# Editing a minibinder against an LTXXQ motif family protein

The target is an LTXXQ motif family protein from Burkholderiales, possibly just one domain of it.

Target sequence: MTSALLAAPRKIAYAFSLAATVALGAAVFPQLSKAAGPAPDRSPPHVMTVAAQKSVDGRINSLHQRLGITPDQESLWQPVAQVMRDNAKAMETLRKIRSDHASSMSAMDDLHSYGDVANVHADGVKKLTTAFQPLYDSMSNTQKQNADAIFRGNDHHLIKKQ

Starting binder sequence: DDDVEEDLKEYKRLREELKRLKEEFAKSDGEDANKVFSKIIDVLIDIPLLEFINPVVLAASARAQ

Predicted structure:
Amino acid sequence: MTSALLAAPRKIAYAFSLAATVALGAAVFPQLSKAAGPAPDRSPPHVMTVAAQKSVDGRINSLHQRLGITPDQESLWQPVAQVMRDNAKAMETLRKIRSDHASSMSAMDDLHSYGDVANVHADGVKKLTTAFQPLYDSMSNTQKQNADAIFRGNDHHLIKKQ
Amino acid sequence: DDDVEEDLKEYKRLREELKRLKEEFAKSDGEDANKVFSKIIDVLIDIPLLEFINPVVLAASARAQ
């Protein structure tokens, strides 16, 4: 009944709409609702589980260095770093809940799990933007140009790879 | 070494995996479709996790939309 497409942000609704379209062409919906018994031999999500948690602190330090954060900017940097930690932890928590129930998840459990991730993602992006704005505003023109290049993927290392 | 390069490469792999899984899902039925659907959801969760580990990936993902 509900309007899952209406509940999701536009990016997620678009991706969800594509998934629903694919499912329409097969007997998937009846099987998902009928055969939503145990999902046999479901391994945990493949790659990013443990390594992702270990790497967030490394990425925080790397970004600090790449942005050229000065001592005067540290008080503005710390909230950004904290949002990065909080976002990673929130997402890891949702993934762990999913992994802990992997053998018993129905199709509806999968959709609810994805809906929770969509909510955390939207909230986390907003928090990051809010925290980063005053740091960015404190940056010199050269720092801003460097930051813009980093986030566009236009630093010299990335350009060279083309 | 260069975390940005590695994370953007992983992001691109996840996007390609999602495309592959959507194609597989379209051809699947029964219990195989259930397995593929769960894998699709796993990738759809792993992408925002990667974006939150590295905001450069988040920016790249926003531009791809």

All structures and outcomes here come from computational prediction, and none has been measured in an assay.

## 1. Asp7Ser

Is the Asp7Ser variant predicted to be an improvement on the parent sequence, here the starting binder?

Result: No, a large step backward. Asp7, in the binder's first helix, forms a salt bridge with target Arg59. Serine is shorter and uncharged, and the variant cannot be placed reliably on the target. The charge pair probably helps anchor this helix.

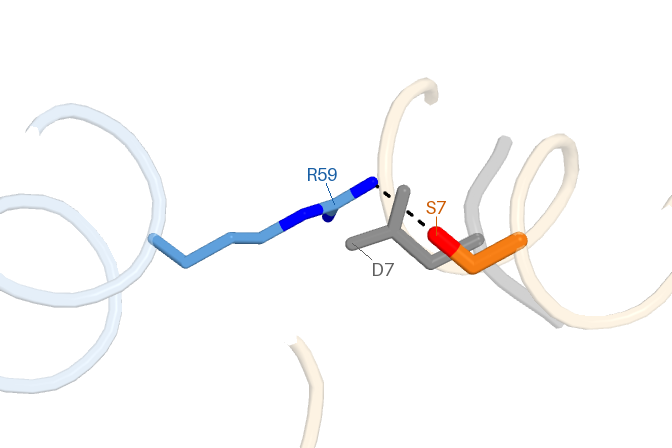
Asp7Ser beside target Arg59, with the old side chain gray, the new one orange and target residues blue. In every panel, a dashed line is a polar contact in that particular model; the description keeps to bonds found in a majority of the models.

## 2. Leu44Met

Predicted gain, loss or no change from Leu44Met?

Result: Essentially no change. Both side chains rest against target Tyr114 from the binder's second helix, although the binder shifts and its Glu5 leaves target Leu158. Either hydrophobic residue seems to suit the tyrosine ring. Leu44 stays.

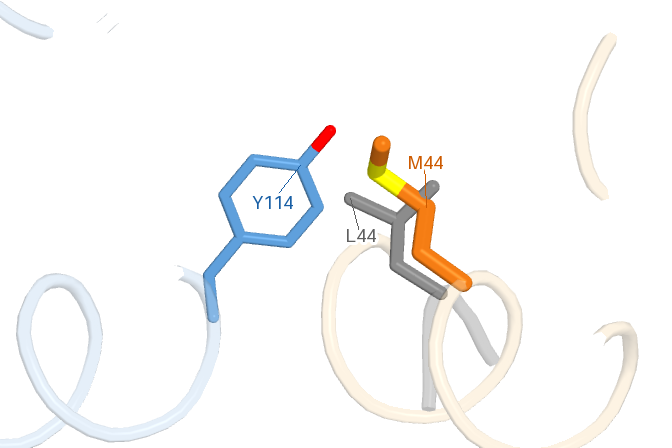
Leu44Met with target Tyr114.

## 3. Ile45Leu

Could you say whether Ile45Leu is predicted to favor binding to the target?

Result: No, it is unfavorable. In the binder's second helix, Ile45 lies against target Arg98 and Val117. Leucine keeps Val117 but trades Arg98 for Arg95 as the binder moves. The two residues are the same size, so isoleucine's branch near the backbone may simply fit better.

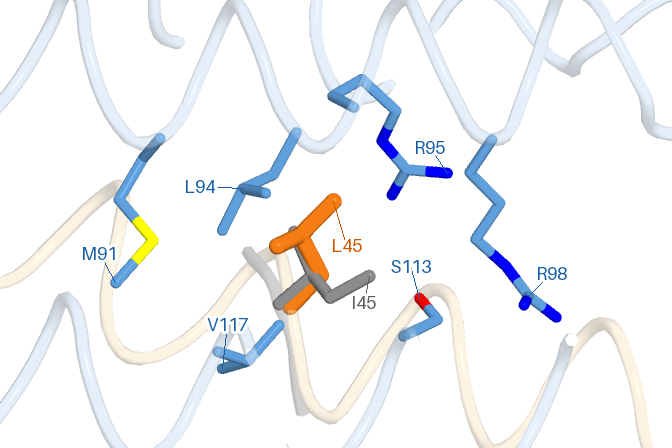
Ile45Leu among target residues including Arg95, Arg98 and Val117.

## 4. Leu49Gly

With respect to the target, is Leu49Gly predicted to improve on the parent sequence?

Result: Yes, an improvement. Leu49, in the binder's second helix, presses against target Met48, Met91 and Arg95, whereas glycine only grazes Met91. The lost contacts do not explain the gain, but removing bulk may let the shifted helix settle more comfortably. Gly49 joins the parent sequence.

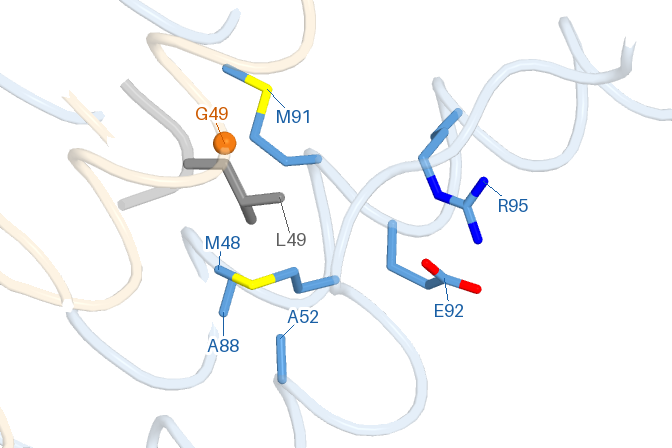
Leu49Gly with target Met48, Met91, Arg95 and their neighbors.

## 5. Asn34Gln

Is a gain, a loss or no change expected from Asn34Gln?

Result: A loss. Asn34, in the binder's second helix, contacts target Ala35. The longer glutamine merely brushes target Met105, Ser106 and Ala107, and binder Phe37 loses Ala107 as the complex rearranges. The extra length may disturb the packing nearby.

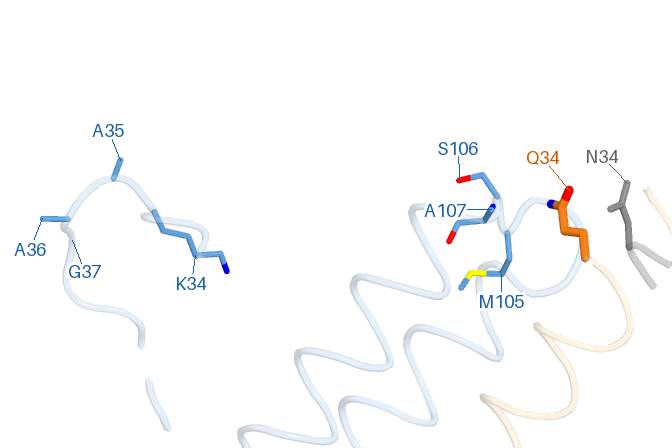
Asn34Gln with target residues including Ala35, Met105, Ser106 and Ala107.

## 6. Phe52Asn

Is Phe52Asn a favorable change for predicted binding?

Result: No, it is highly unfavorable. Late in the binder's second helix, Phe52 fills a pocket lined by target Asn87, Met91, His121, Gly124 and Val125. Asparagine makes a backbone hydrogen bond with Asn87 but no longer reaches Gly124 or Val125. A small polar group appears to be a poor substitute for the broad nonpolar ring.

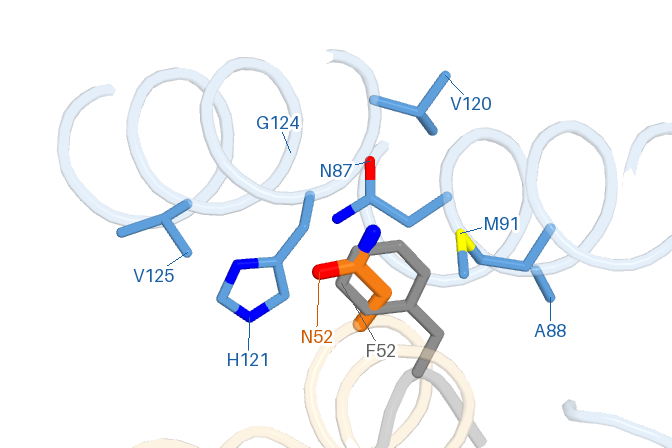
Phe52Asn with target residues including Asn87, Met91, His121, Gly124 and Val125.

## 7. Phe37Met

Is the Phe37Met variant predicted to do better than the parent sequence?

Result: No, a large step backward. From the binder's second helix, Phe37 lies against target Ala107, Asp110 and Leu111. Methionine holds no lasting contact with the target, and the binder shifts. Being hydrophobic is apparently not enough here, and the rigid, flat ring may be what matters.

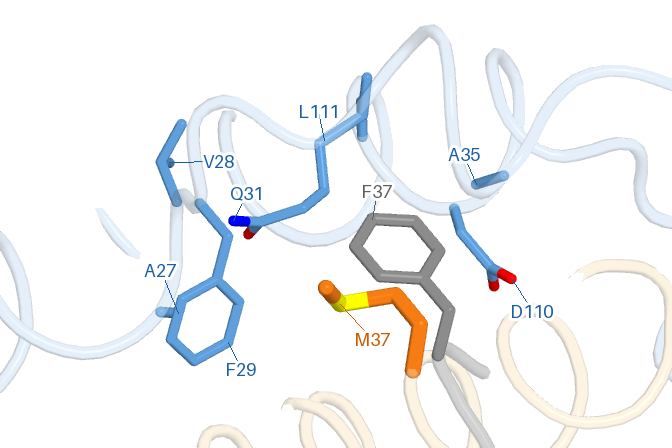
Phe37Met with target residues including Phe29, Asp110 and Leu111.

## 8. Asp42Glu

Gain, loss or no change in the prediction for Asp42Glu?

Result: Loss. Asp42, in the binder's second helix, forms salt bridges with target Arg42 and Arg98 and touches target Pro45. Glutamate carries the same charge but keeps only a glancing contact with Arg98. Its extra methylene probably puts the carboxylate out of position.

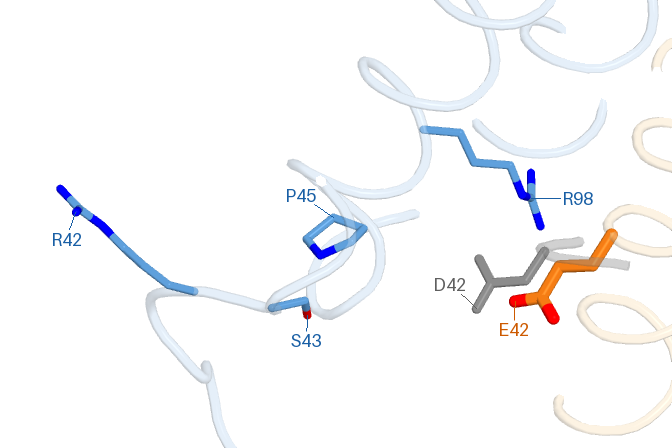
Asp42Glu with target Arg42, Ser43, Pro45 and Arg98.

## 9. Arg63Glu

Could you say whether Arg63Glu is expected to help the binder hold the target?

Result: No, it is unfavorable. Arg63, in the binder's third helix, hydrogen-bonds to the backbone of target Phe151 and Arg152 and lies along Arg152. Glutamate gives these up for a salt bridge with target Lys11. It cannot donate hydrogen bonds to backbone carbonyls as arginine can, and the new charge pair does not seem to compensate.

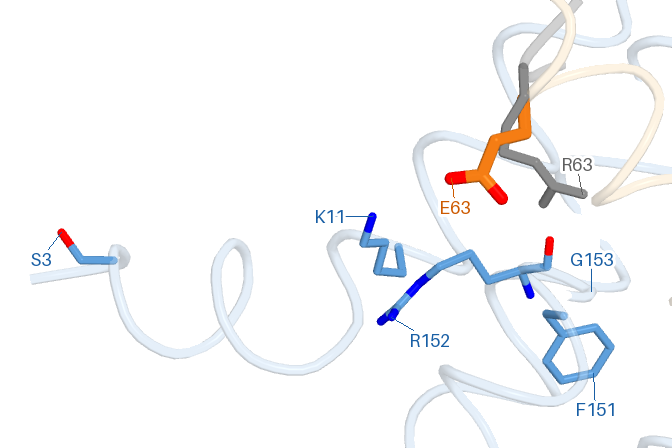
Arg63Glu with target residues including Lys11, Phe151 and Arg152.

## 10. Asp1Glu

With respect to the target, is Asp1Glu a predicted improvement on the parent sequence?

Result: No, roughly equal. At the binder's N-terminus, Asp1 only skims target Ser62 and Arg66, and glutamate makes no consistent contact. This position probably contributes little with either acid. Asp1 stays.

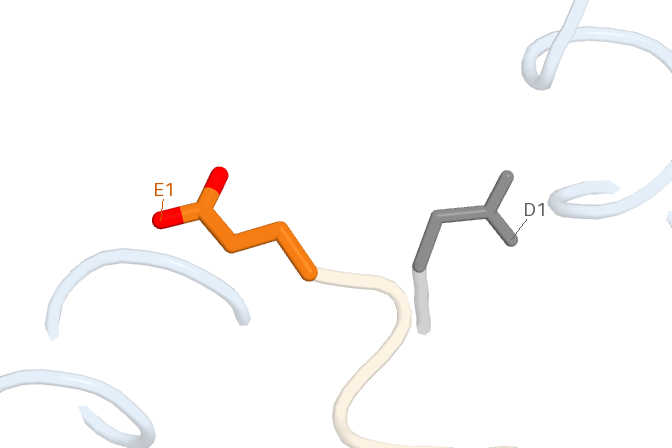
Asp1Glu, with the old binder laid onto the new pose and no target residue near enough to draw.

## 11. Asn54Arg

Predicted gain, loss or no change from Asn54Arg?

Result: A large loss. Asn54 sits in the turn between the binder's second and third helices, against target Arg59. With arginine there, no dependable binding arrangement emerges. A long, positive side chain could crowd and repel Arg59, or it could upset the turn itself.

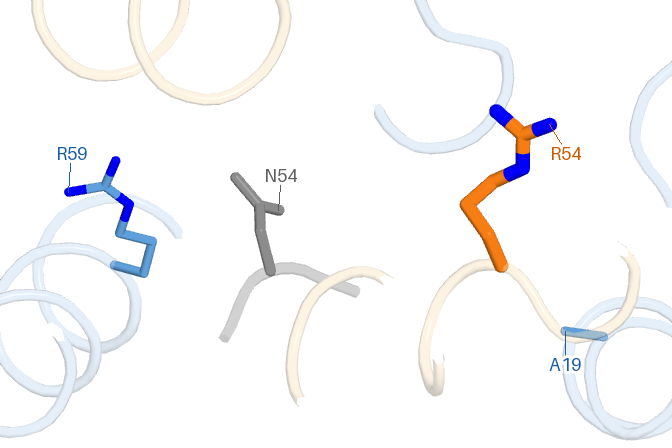
Asn54Arg near target Ala19 and Arg59, with the variant laid onto the earlier design's pose.

## 12. Leu58Met

Is Leu58Met predicted to be a favorable change for binding the target?

Result: No, unfavorable. Leu58, in the binder's third helix, meets target Val125. Methionine reaches both Val125 and target Leu128, but the binder moves and its Phe52 swaps Val125 for target Val120. The longer chain may gain its extra contact at the expense of its neighbor's fit.

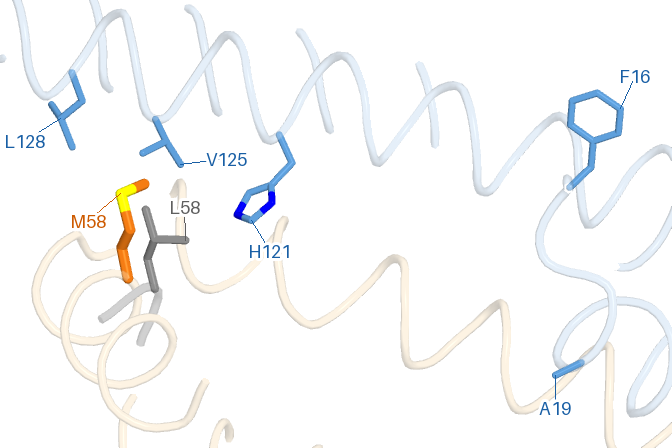
Leu58Met with target residues including His121, Val125 and Leu128.

## 13. Pro48Gly

Is the Pro48Gly variant expected to improve on the parent sequence?

Result: Yes, an improvement. Pro48, in the binder's second helix, rests on target Met91 and His121, which glycine scarcely touches. As the binder shifts, its Phe37 trades target Ala107 for Tyr114, its Ser38 hydrogen-bonds to target Arg98 instead of Asp110, and its Ile45 gains target Leu94. Removing the proline ring may free the helix to seat better. The parent sequence now carries Pro48Gly/Leu49Gly.

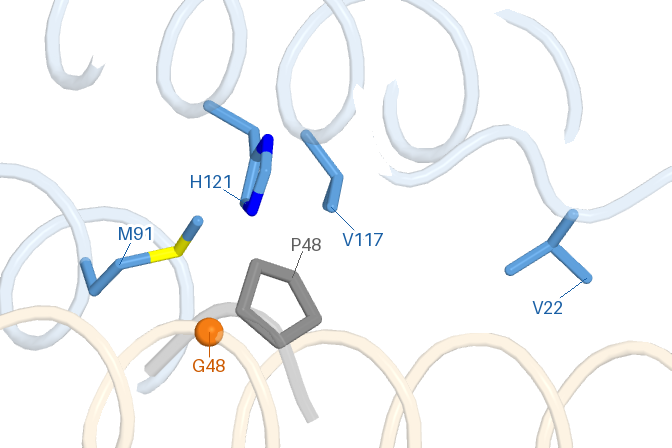
Pro48Gly with target Val22, Met91, Val117 and His121.

## 14. Phe52Ala

Is a gain, a loss or no change predicted for Phe52Ala?

Result: A large loss. Binder Phe52 now contacts target Asn87, Met91, Val120, His121 and Gly124, while alanine reaches only Asn87 and Ala88. Elsewhere, binder Arg63 loses its salt bridge to target Asp155. Alanine is nonpolar but probably leaves most of the pocket empty.

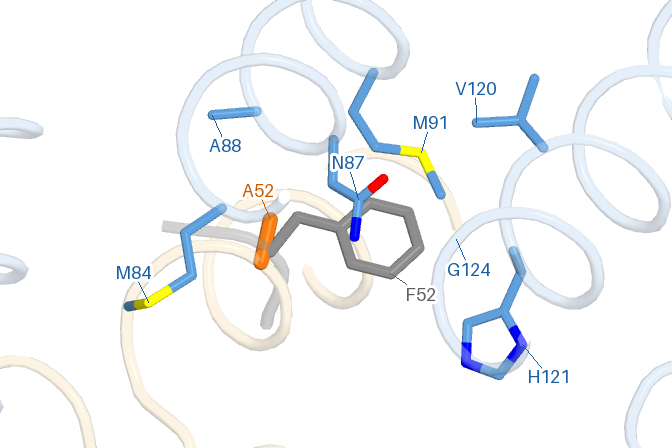
Phe52Ala with target residues including Asn87, Ala88, Met91 and His121.

## 15. Asn34Asp

Could you say whether Asn34Asp is favorable for predicted binding?

Result: It is neutral, neither favorable nor harmful. In the current parent sequence, Asn34 makes only slight contact with target Asp110, as does aspartate. Some distant contacts lapse without an evident cost. Length may matter more than charge here, although glutamine was tried on an earlier parent sequence. Asn34 stays.

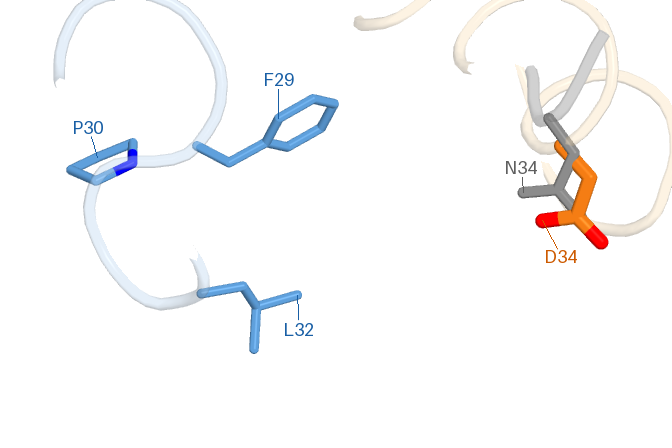
Asn34Asp with target Phe29, Pro30 and Leu32.

## 16. Phe52His

With respect to the target, is Phe52His predicted to improve on the parent sequence?

Result: No, a large step backward. Histidine keeps most of binder Phe52's contacts and adds a hydrogen bond to target Asn87, but it loses target Val120. Binder Phe37 and Ile45 also lose target Tyr114 and Leu94, respectively. Together with asparagine and alanine, this suggests that the pocket needs both size and nonpolar character.

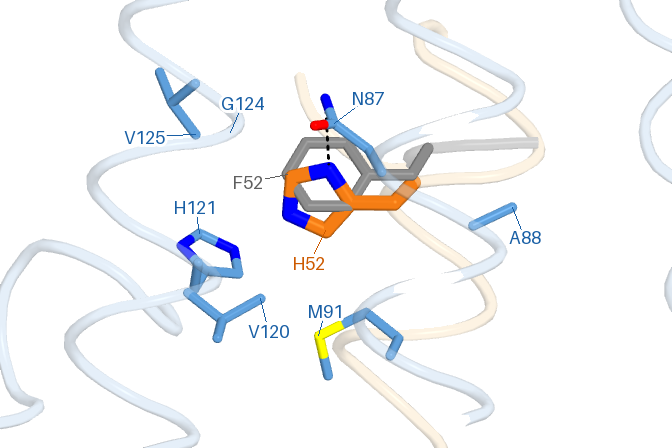
Phe52His with target residues including Asn87, Met91, Val120 and His121.

## 17. Arg63Phe

Gain, loss or no change in the prediction for Arg63Phe?

Result: A large loss. Binder Arg63 hydrogen-bonds to the backbone of target Phe151 and Arg152 and pairs with target Asp155. Phenylalanine can do neither and only brushes Arg152, while binder Pro55 and Val56 also lose hydrophobic contacts. As with glutamate, removing arginine's hydrogen bonds probably loosens the third helix.

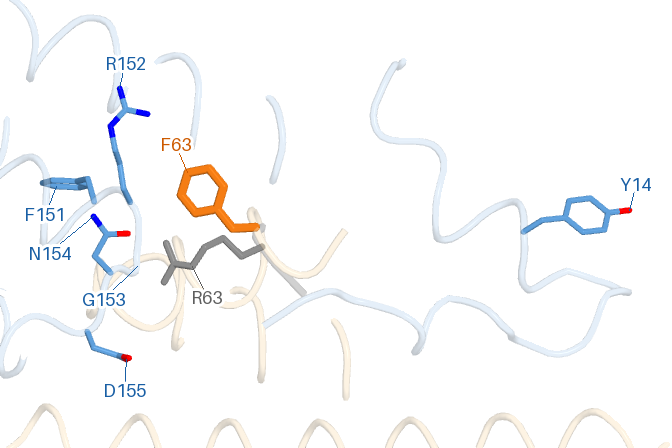
Arg63Phe with target residues including Phe151, Arg152 and Asp155.

## 18. Phe37Leu

Is Phe37Leu expected to be a favorable change for binding the target?

Result: No, unfavorable. Binder Phe37 spans target Asp110, Leu111 and Tyr114, whereas leucine keeps only Asp110. Like methionine, it seems unable to cover the surface that the aromatic ring does.

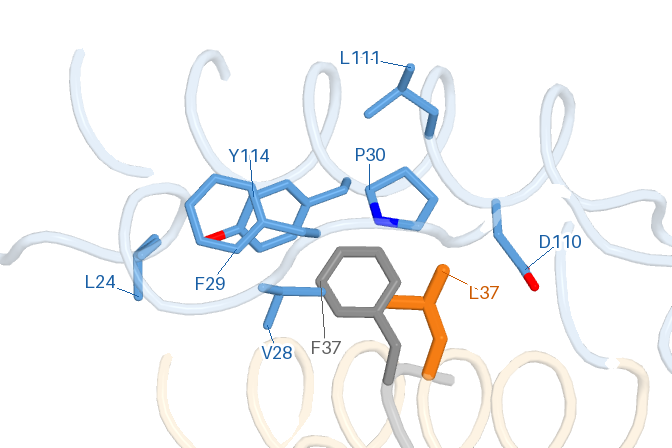
Phe37Leu with target residues including Asp110, Leu111 and Tyr114.

## The best design

The best design carries Pro48Gly/Leu49Gly. It is predicted to be far better than the starting binder, and its interface is modelled with confidence.

Final binder sequence: DDDVEEDLKEYKRLREELKRLKEEFAKSDGEDANKVFSKIIDVLIDIGGLEFINPVVLAASARAQ

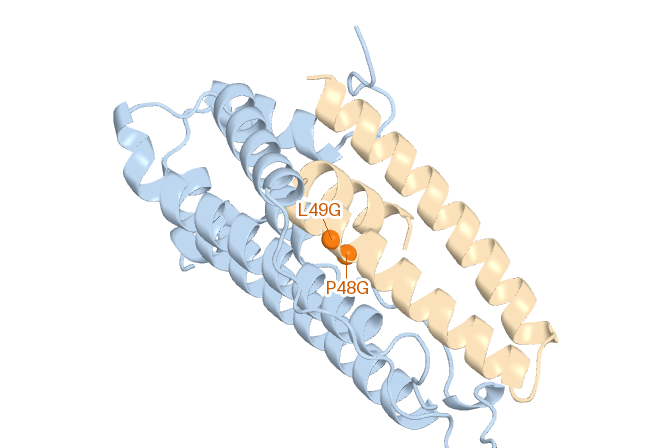
The whole final complex, with the target pale blue, the binder pale orange and the side chains that differ from the start as orange spheres.

## What this target wants from a binder

The predictions favor phenylalanine at binder position 52, in the pocket around target Met91 and His121, and at position 37, against target Leu111 and Tyr114. Every replacement tried at either site fares worse. They also favor binder Ile45 over leucine and Leu58 over methionine, while position 44 accepts leucine or methionine.

Among polar contacts, the predictions favor aspartate at binder positions 7 and 42, facing target Arg59 and Arg98, and arginine at position 63, reaching target Asp155 and the backbone of Phe151 and Arg152. Binder positions 48 and 49, opposite target Met91, do better as glycine than as the original proline and leucine, even though they then make less contact.

The predictions argue against arginine at binder position 54, beside target Arg59, and against lengthening the side chains at positions 34 and 42. They also show that a new hydrogen bond or salt bridge may not repay the contacts it displaces.